Designing a minibinder for a plant transcription initiation factor IIF alpha subunit

The target, from a flowering plant: MPPRGTQSSSRPGSTSGTPSSRAGSTSAAGPVTEEEIRAVLLQNAPVTTQDLVAKFKARLKSPEDKNAFAAILRRISKIQKTNGPNYVVLRDK

The starting binder, 90 residues long: DSKELADEFFNFLNSSLSKSARRRFLRRNRRRVKREIRRLEQQGVPPDSDMLILLKFQLKLIEEIQEYGDEVLEEVHHKYEIYYYAFLNN

Structure prediction before any mutation:
Amino acid sequence: MPPRGTQSSSRPGSTSGTPSSRAGSTSAAGPVTEEEIRAVLLQNAPVTTQDLVAKFKARLKSPEDKNAFAAILRRISKIQKTNGPNYVVLRDK
Amino acid sequence: DSKELADEFFNFLNSSLSKSARRRFLRRNRRRVKREIRRLEQQGVPPDSDMLILLKFQLKLIEEIQEYGDEVLEEVHHKYEIYYYAFLNN
């Protein structure tokens, strides 16, 4: 009879509370997130660089917000050149 | 003017020039961008203005191409196009 009681599996509630999935429930129009950019690139392909920036323009007011947005795009996307406008595609690893 | 310099660099990055034509463009554009930055600063344009930020970024990227050569062109193009539309959108 191994059960010395303290079955630690009995620590249920600890924690977790989970509502961590609700941590962003206030859909504040804050800085643009990587997930939002990925969603647009997946749902609206093909997307030109100009249209992508325009879609987030209301959230790109300060230079800091613009710089953060650009940094994310450089990390997750690349340009696909065409004879007309250039398109942004996820580069992905 | 400032917008024309940015448009010229944007078009340069989208173009297919010979190596010598690229070197000539970069020398000329760099000189003109430096002069324009100085002009705007002498006029009292704030350092956080979108145009000054874009021009200074353009100057940095021109100098990277001149230092590291054509192998950085694709990375420079990607960086600049995002900034061009984010900062120069009037």

The site spans a helical face of the target, including Thr49, Val53, Lys66, Ala70 and Arg74, and a strand running from Ser77 to Ile79. The binder meets it mainly through its fourth helix. Every structure here, and every gain, loss or tie, is a computational estimate rather than a measurement. Each variant is built on, and compared with, the best design so far, called the working design.

1. Is the alanine 86 to leucine variant a weaker or stronger partner for the target? Far stronger, the prediction says. On the fourth helix, alanine touches only the target's Lys66. Leucine also reaches Val53 and Phe69, and its backbone hydrogen-bonds to Lys66. The larger side chain probably fills a hydrophobic hollow. This becomes the working design.

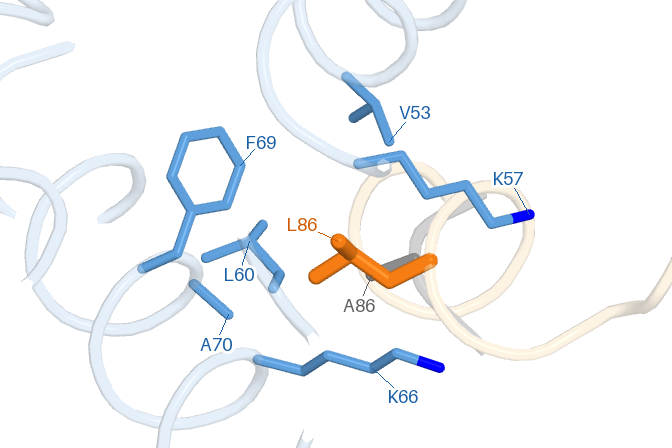
Alanine 86 to leucine near the target's Val53, Lys66 and Phe69, with the old side chain gray, the new one orange and target residues blue. The close-ups each come from a single predicted structure, whose polar contacts are dashed; the discussion ignores those that don't recur across predictions.

2. Would aspartate 48 to asparagine make binding worse or better? Neither, as modelled. Both versions of this loop residue only graze the target's Pro63, so the charge seems to matter little. The working design stands.

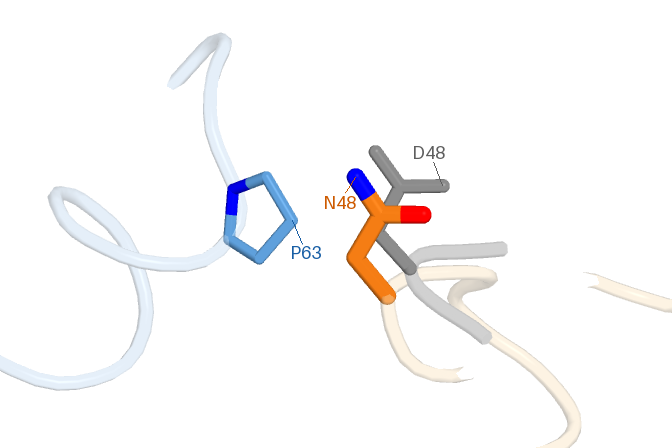
Aspartate 48 to asparagine beside the target's Pro63.

3. Does the variant with aspartate 1 to serine and phenylalanine 10 to leucine bind more strongly? Yes, by prediction. Neither the chain's tip nor position 10 in the first helix holds a lasting contact with the target, before or after, so contacts do not explain the gain. Both mutations carry forward.

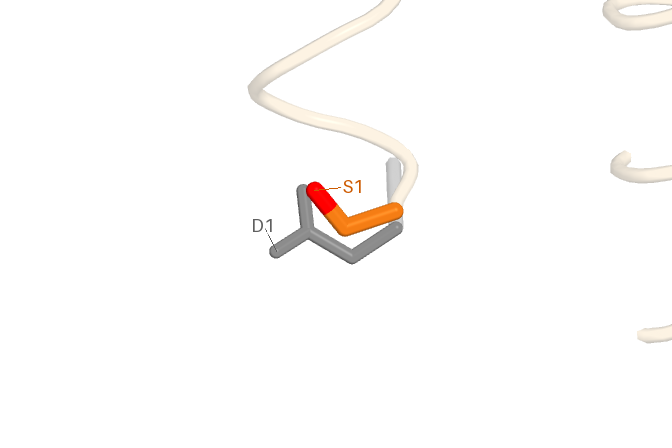
Aspartate 1 to serine, with no target residue near enough to draw.

4. Leucine 86 to proline: keep or toss? Toss; predicted binding worsens sharply. Leucine lies against the target's Val53, Lys66, Phe69 and Ala70, whereas proline touches only Lys66 and loses the backbone hydrogen bond. Proline likely both empties the hollow and strains the helix.

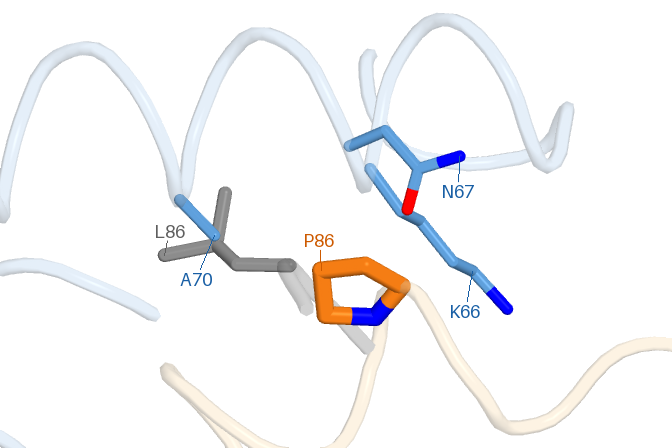
Leucine 86 to proline near the target's Lys66, Asn67 and Ala70, with the old binder laid onto the new pose.

5. Does histidine 78 to asparagine give a weaker or stronger partner? Weaker in the model, so it is dropped. From the fourth helix, histidine hydrogen-bonds to the side chain and backbone of the target's Ser77 and rests along Ser77, Lys78 and Ile79. Asparagine keeps only the Ile79 contact, perhaps because it is too short to bridge the strand.

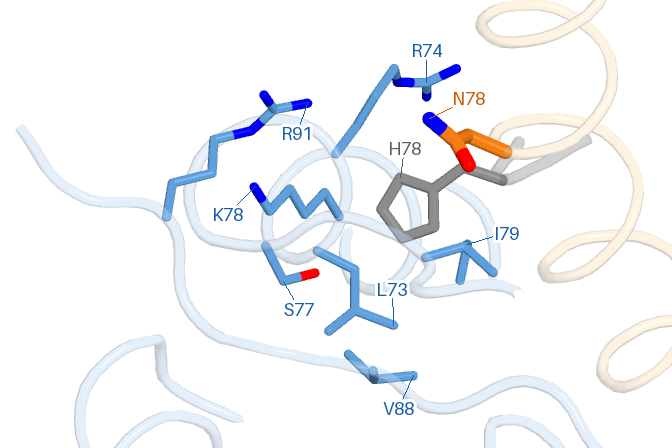
Histidine 78 to asparagine beside the target's Ser77, Lys78 and Ile79.

6. Would glutamate 81 to arginine, isoleucine 82 to threonine, tyrosine 85 to phenylalanine and leucine 88 to methionine together make binding worse or better? Worse, as computed, and all are discarded. The binder shifts its pose. Position 81 loses hydrogen bonds to the target's Thr49 and Asn86, and position 82 loses Leu73. Position 85 leaves Thr49, Gln50 and Val53 for the target's Ile79 and Lys81, while position 88 loses its faint touch on Lys57. No single mutation in this fourth-helix set can be blamed.

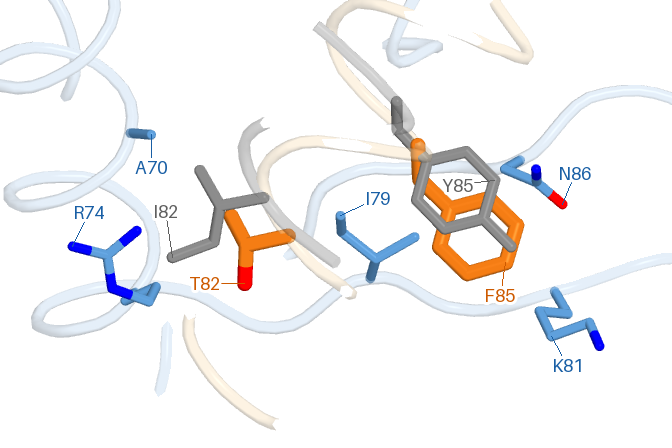
Tyrosine 85 to phenylalanine and isoleucine 82 to threonine near the target's Ala70, Arg74, Ile79 and Lys81, with the old binder laid onto the new pose.

7. Is the variant with tyrosine 85 to glutamine and phenylalanine 87 to threonine a stronger binder? No, it is predicted to be much weaker, and is set aside. Glutamine still lies against the target's Thr49, Gln50 and Val53 but loses a backbone hydrogen bond to Lys57. Threonine gives up phenylalanine's contacts with Pro63 and Lys66. Trading two aromatic rings for polar groups may leave too little hydrophobic surface here.

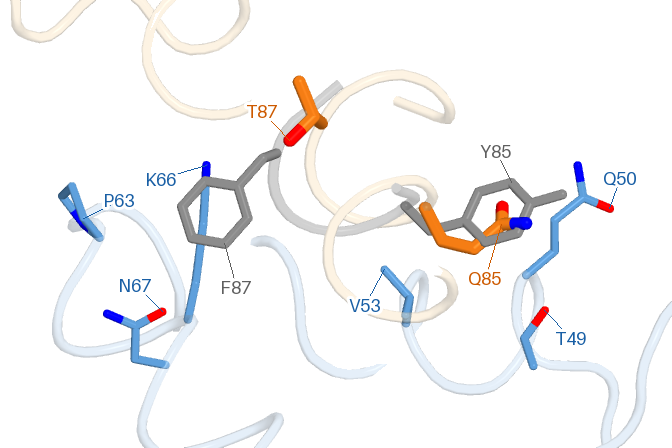
Tyrosine 85 to glutamine and phenylalanine 87 to threonine near the target's Thr49, Val53, Pro63 and Lys66.

8. Leucine 13 to tyrosine, asparagine 14 to aspartate, isoleucine 53 to serine and tyrosine 85 to glycine: keep or toss? Toss; expected binding falls steeply. The old residues, spread over three helices, meet the target's Lys81 (faintly), Asn86, Pro63 and the Thr49 patch, respectively. The variant has no reliable modelled placement, so its contacts cannot be read. Glycine removes a side chain and tends to loosen helices, but any of these mutations could contribute.

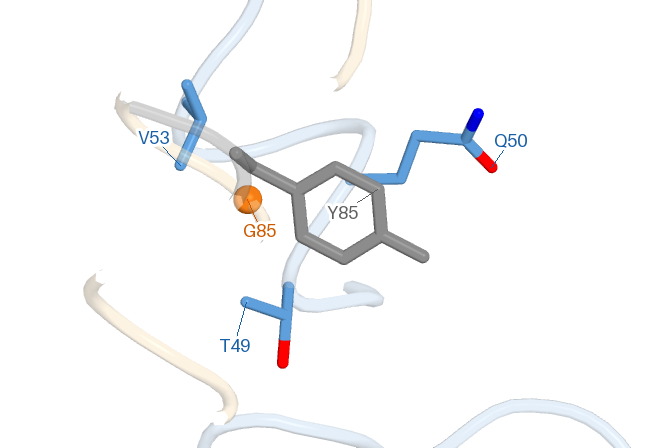
Tyrosine 85 to glycine near the target's Thr49, Gln50 and Val53.

9. Do aspartate 48 to asparagine, phenylalanine 57 to methionine, tyrosine 68 to lysine and lysine 79 to isoleucine make a weaker or stronger partner? Stronger, by prediction. The binder's Lys79, on the fourth helix, puts a positive charge beside the target's Arg74; isoleucine keeps the contact without the repulsion. That plausibly helps, although no variant isolates it and two hydrogen bonds to the target's Asn86 disappear. Position 48 still only brushes Pro63, and positions 57 and 68 on the third helix stay clear of the target. All four join the working design.

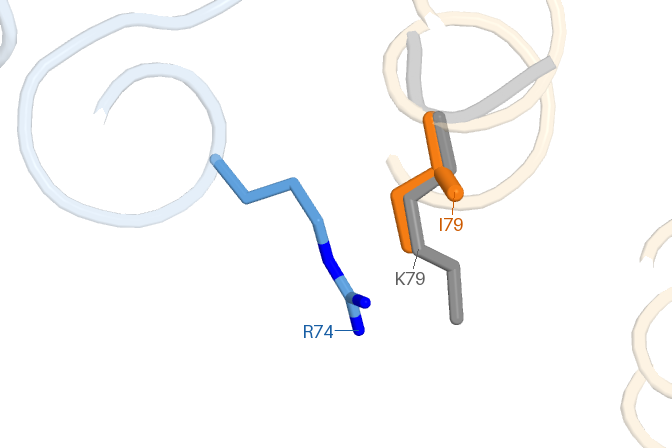
Lysine 79 to isoleucine beside the target's Arg74.

10. Would tyrosine 83 to phenylalanine make binding worse or better? Neither, the model suggests. The ring, on the fourth helix, stays against the target's Ala70, while the hydrogen bond to Asn67 goes with the hydroxyl. That bond appears dispensable. The working design keeps tyrosine.

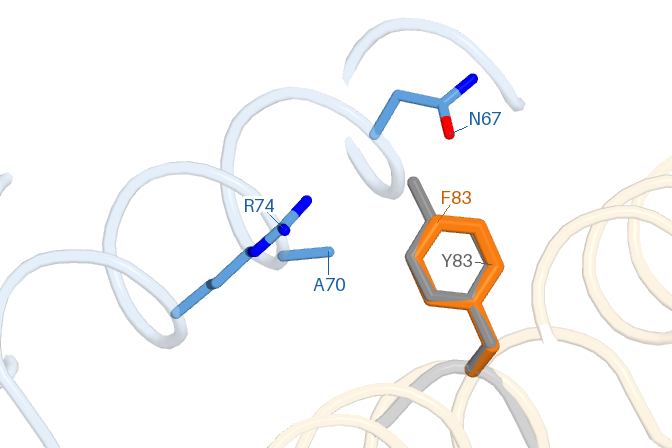
Tyrosine 83 to phenylalanine near the target's Asn67 and Ala70.

11. Is the variant with asparagine 48 to arginine, histidine 77 to tyrosine, tyrosine 85 to leucine and phenylalanine 87 to valine a stronger binder? No, it is computed to be weaker, and is dropped. Arginine gains a salt bridge to the target's Glu64, tyrosine swaps a hydrogen bond to Lys81 for one to Asn86, and leucine and valine keep the old packing partners. Elsewhere, the binder's Asn14 loses its bond to the target's Asn86, and His78 its bond to the Ser77 backbone. Those losses may outweigh the gains, but the cause is unclear.

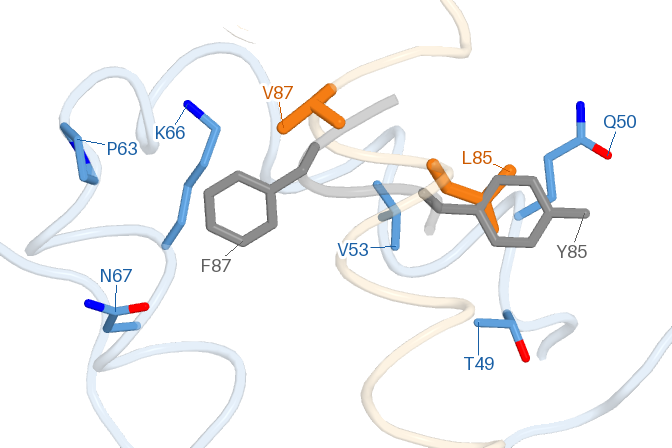
Tyrosine 85 to leucine and phenylalanine 87 to valine near the target's Thr49, Val53 and Lys66.

12. Histidine 78 to tyrosine with glutamate 81 to tyrosine: keep or toss? Toss; modelled binding is far worse. The binder's Tyr78 reaches the target's Val88 and still bonds to Ser77, but no longer to its backbone. Tyr81 touches the target's Thr49 without glutamate's hydrogen bond. Two bulky rings may fit poorly where precise polar contacts were made.

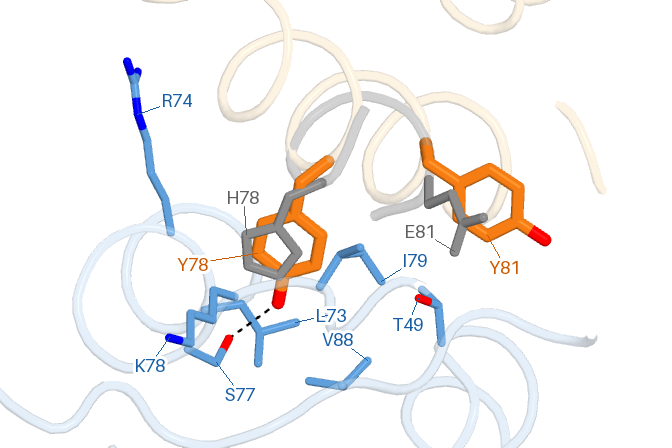
Histidine 78 and glutamate 81, each to tyrosine, near the target's Thr49, Ser77, Ile79 and Val88.

13. Is the glutamate 75 to glutamine variant a weaker or stronger partner? Neither, by prediction, so glutamate stays. This fourth-helix residue loses its salt bridge to the target's Arg91, while the binder's Glu81 regains a hydrogen bond to Asn86. Either the bridge is worth little or the changes cancel.

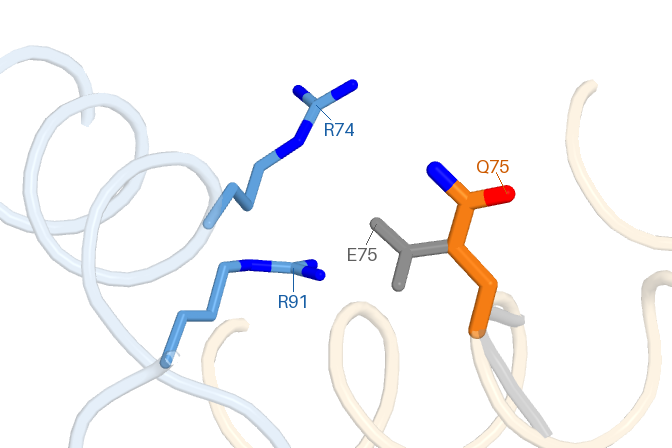
Glutamate 75 to glutamine near the target's Arg74 and Arg91.

14. Would leucine 10 to isoleucine, asparagine 48 to aspartate, glutamate 74 to leucine and isoleucine 79 to threonine make binding worse or better? Neither, as computed, and none is adopted. Positions 10 and 48 still make little or no contact. The binder's Leu74 touches the target's Lys81 as well as Ile79. Threonine keeps the Arg74 contact and adds a hydrogen bond, suggesting that position 79 need not be hydrophobic.

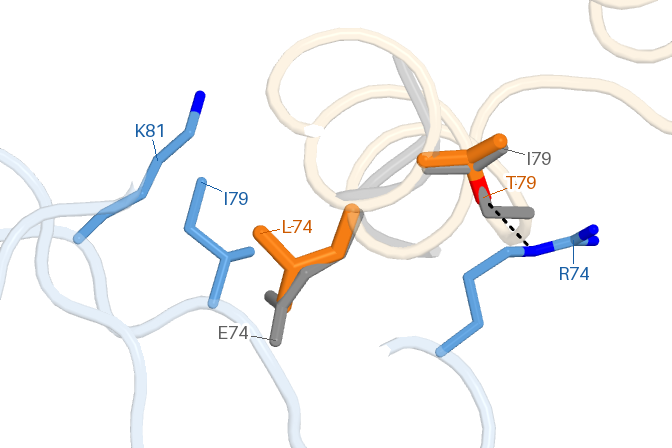
Glutamate 74 to leucine and isoleucine 79 to threonine near the target's Arg74, Ile79 and Lys81.

15. Does the variant with phenylalanine 87 to methionine and asparagine 90 to leucine bind more strongly? No, it is expected to bind about as well, and the working design stands. Methionine preserves the contact with the target's Lys66, so a ring seems unnecessary. The terminal residue loses only glancing contacts with Lys57 and Lys66.

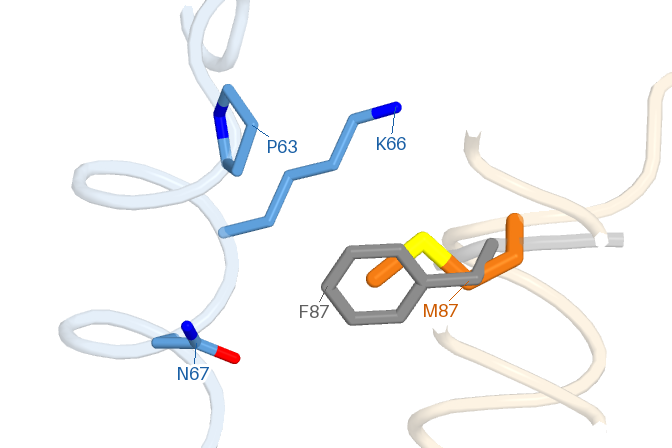
Phenylalanine 87 to methionine near the target's Pro63, Lys66 and Asn67.

16. Tyrosine 85 to valine: keep or toss? Either; predicted binding hardly moves, and tyrosine stays. Valine covers the same target residues, Thr49, Gln50 and Val53, although the binder's Glu81 loses its hydrogen bond to Thr49. A small hydrophobic side chain apparently suffices.

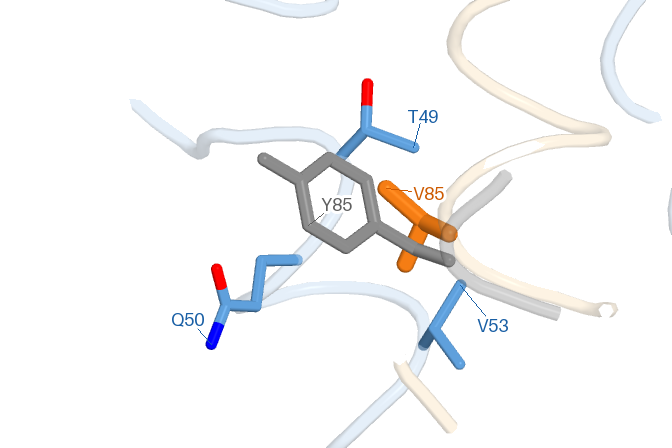
Tyrosine 85 to valine beside the target's Thr49, Gln50 and Val53.

The best design overall comes from variant 9 and carries Ser1, Leu10, Asn48, Met57, Lys68, Ile79 and Leu86. It is predicted to bind far better than the start, with a confidently modelled interface.

Its sequence: SSKELADEFLNFLNSSLSKSARRRFLRRNRRRVKREIRRLEQQGVPPNSDMLILLKMQLKLIEEIQEKGDEVLEEVHHIYEIYYYLFLNN

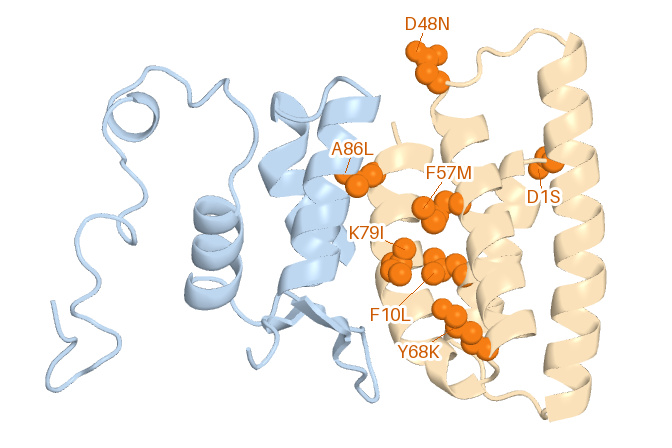
The final complex, target pale blue and binder pale orange, with side chains that differ from the start as orange spheres.

The predictions favor a binder whose fourth helix carries the interface. The clearest preferences are leucine at position 86, against the target's Val53, Phe69 and Ala70, and histidine at 78, bonded to Ser77. An uncharged residue at 79 appears to suit the target's Arg74. Hydrophobic side chains serve at 85 and 87, and need not be aromatic. Glu81 and Ile82 are worth retaining, though neither is changed alone. The binder's Tyr83 hydroxyl and its charges at 48 and 75 look optional.

The predictions argue against proline at 86 and asparagine at 78 and, on the evidence of combined mutations, against paired tyrosines at 78 and 81, paired polar residues at 85 and 87, and a positive charge facing the target's Arg74.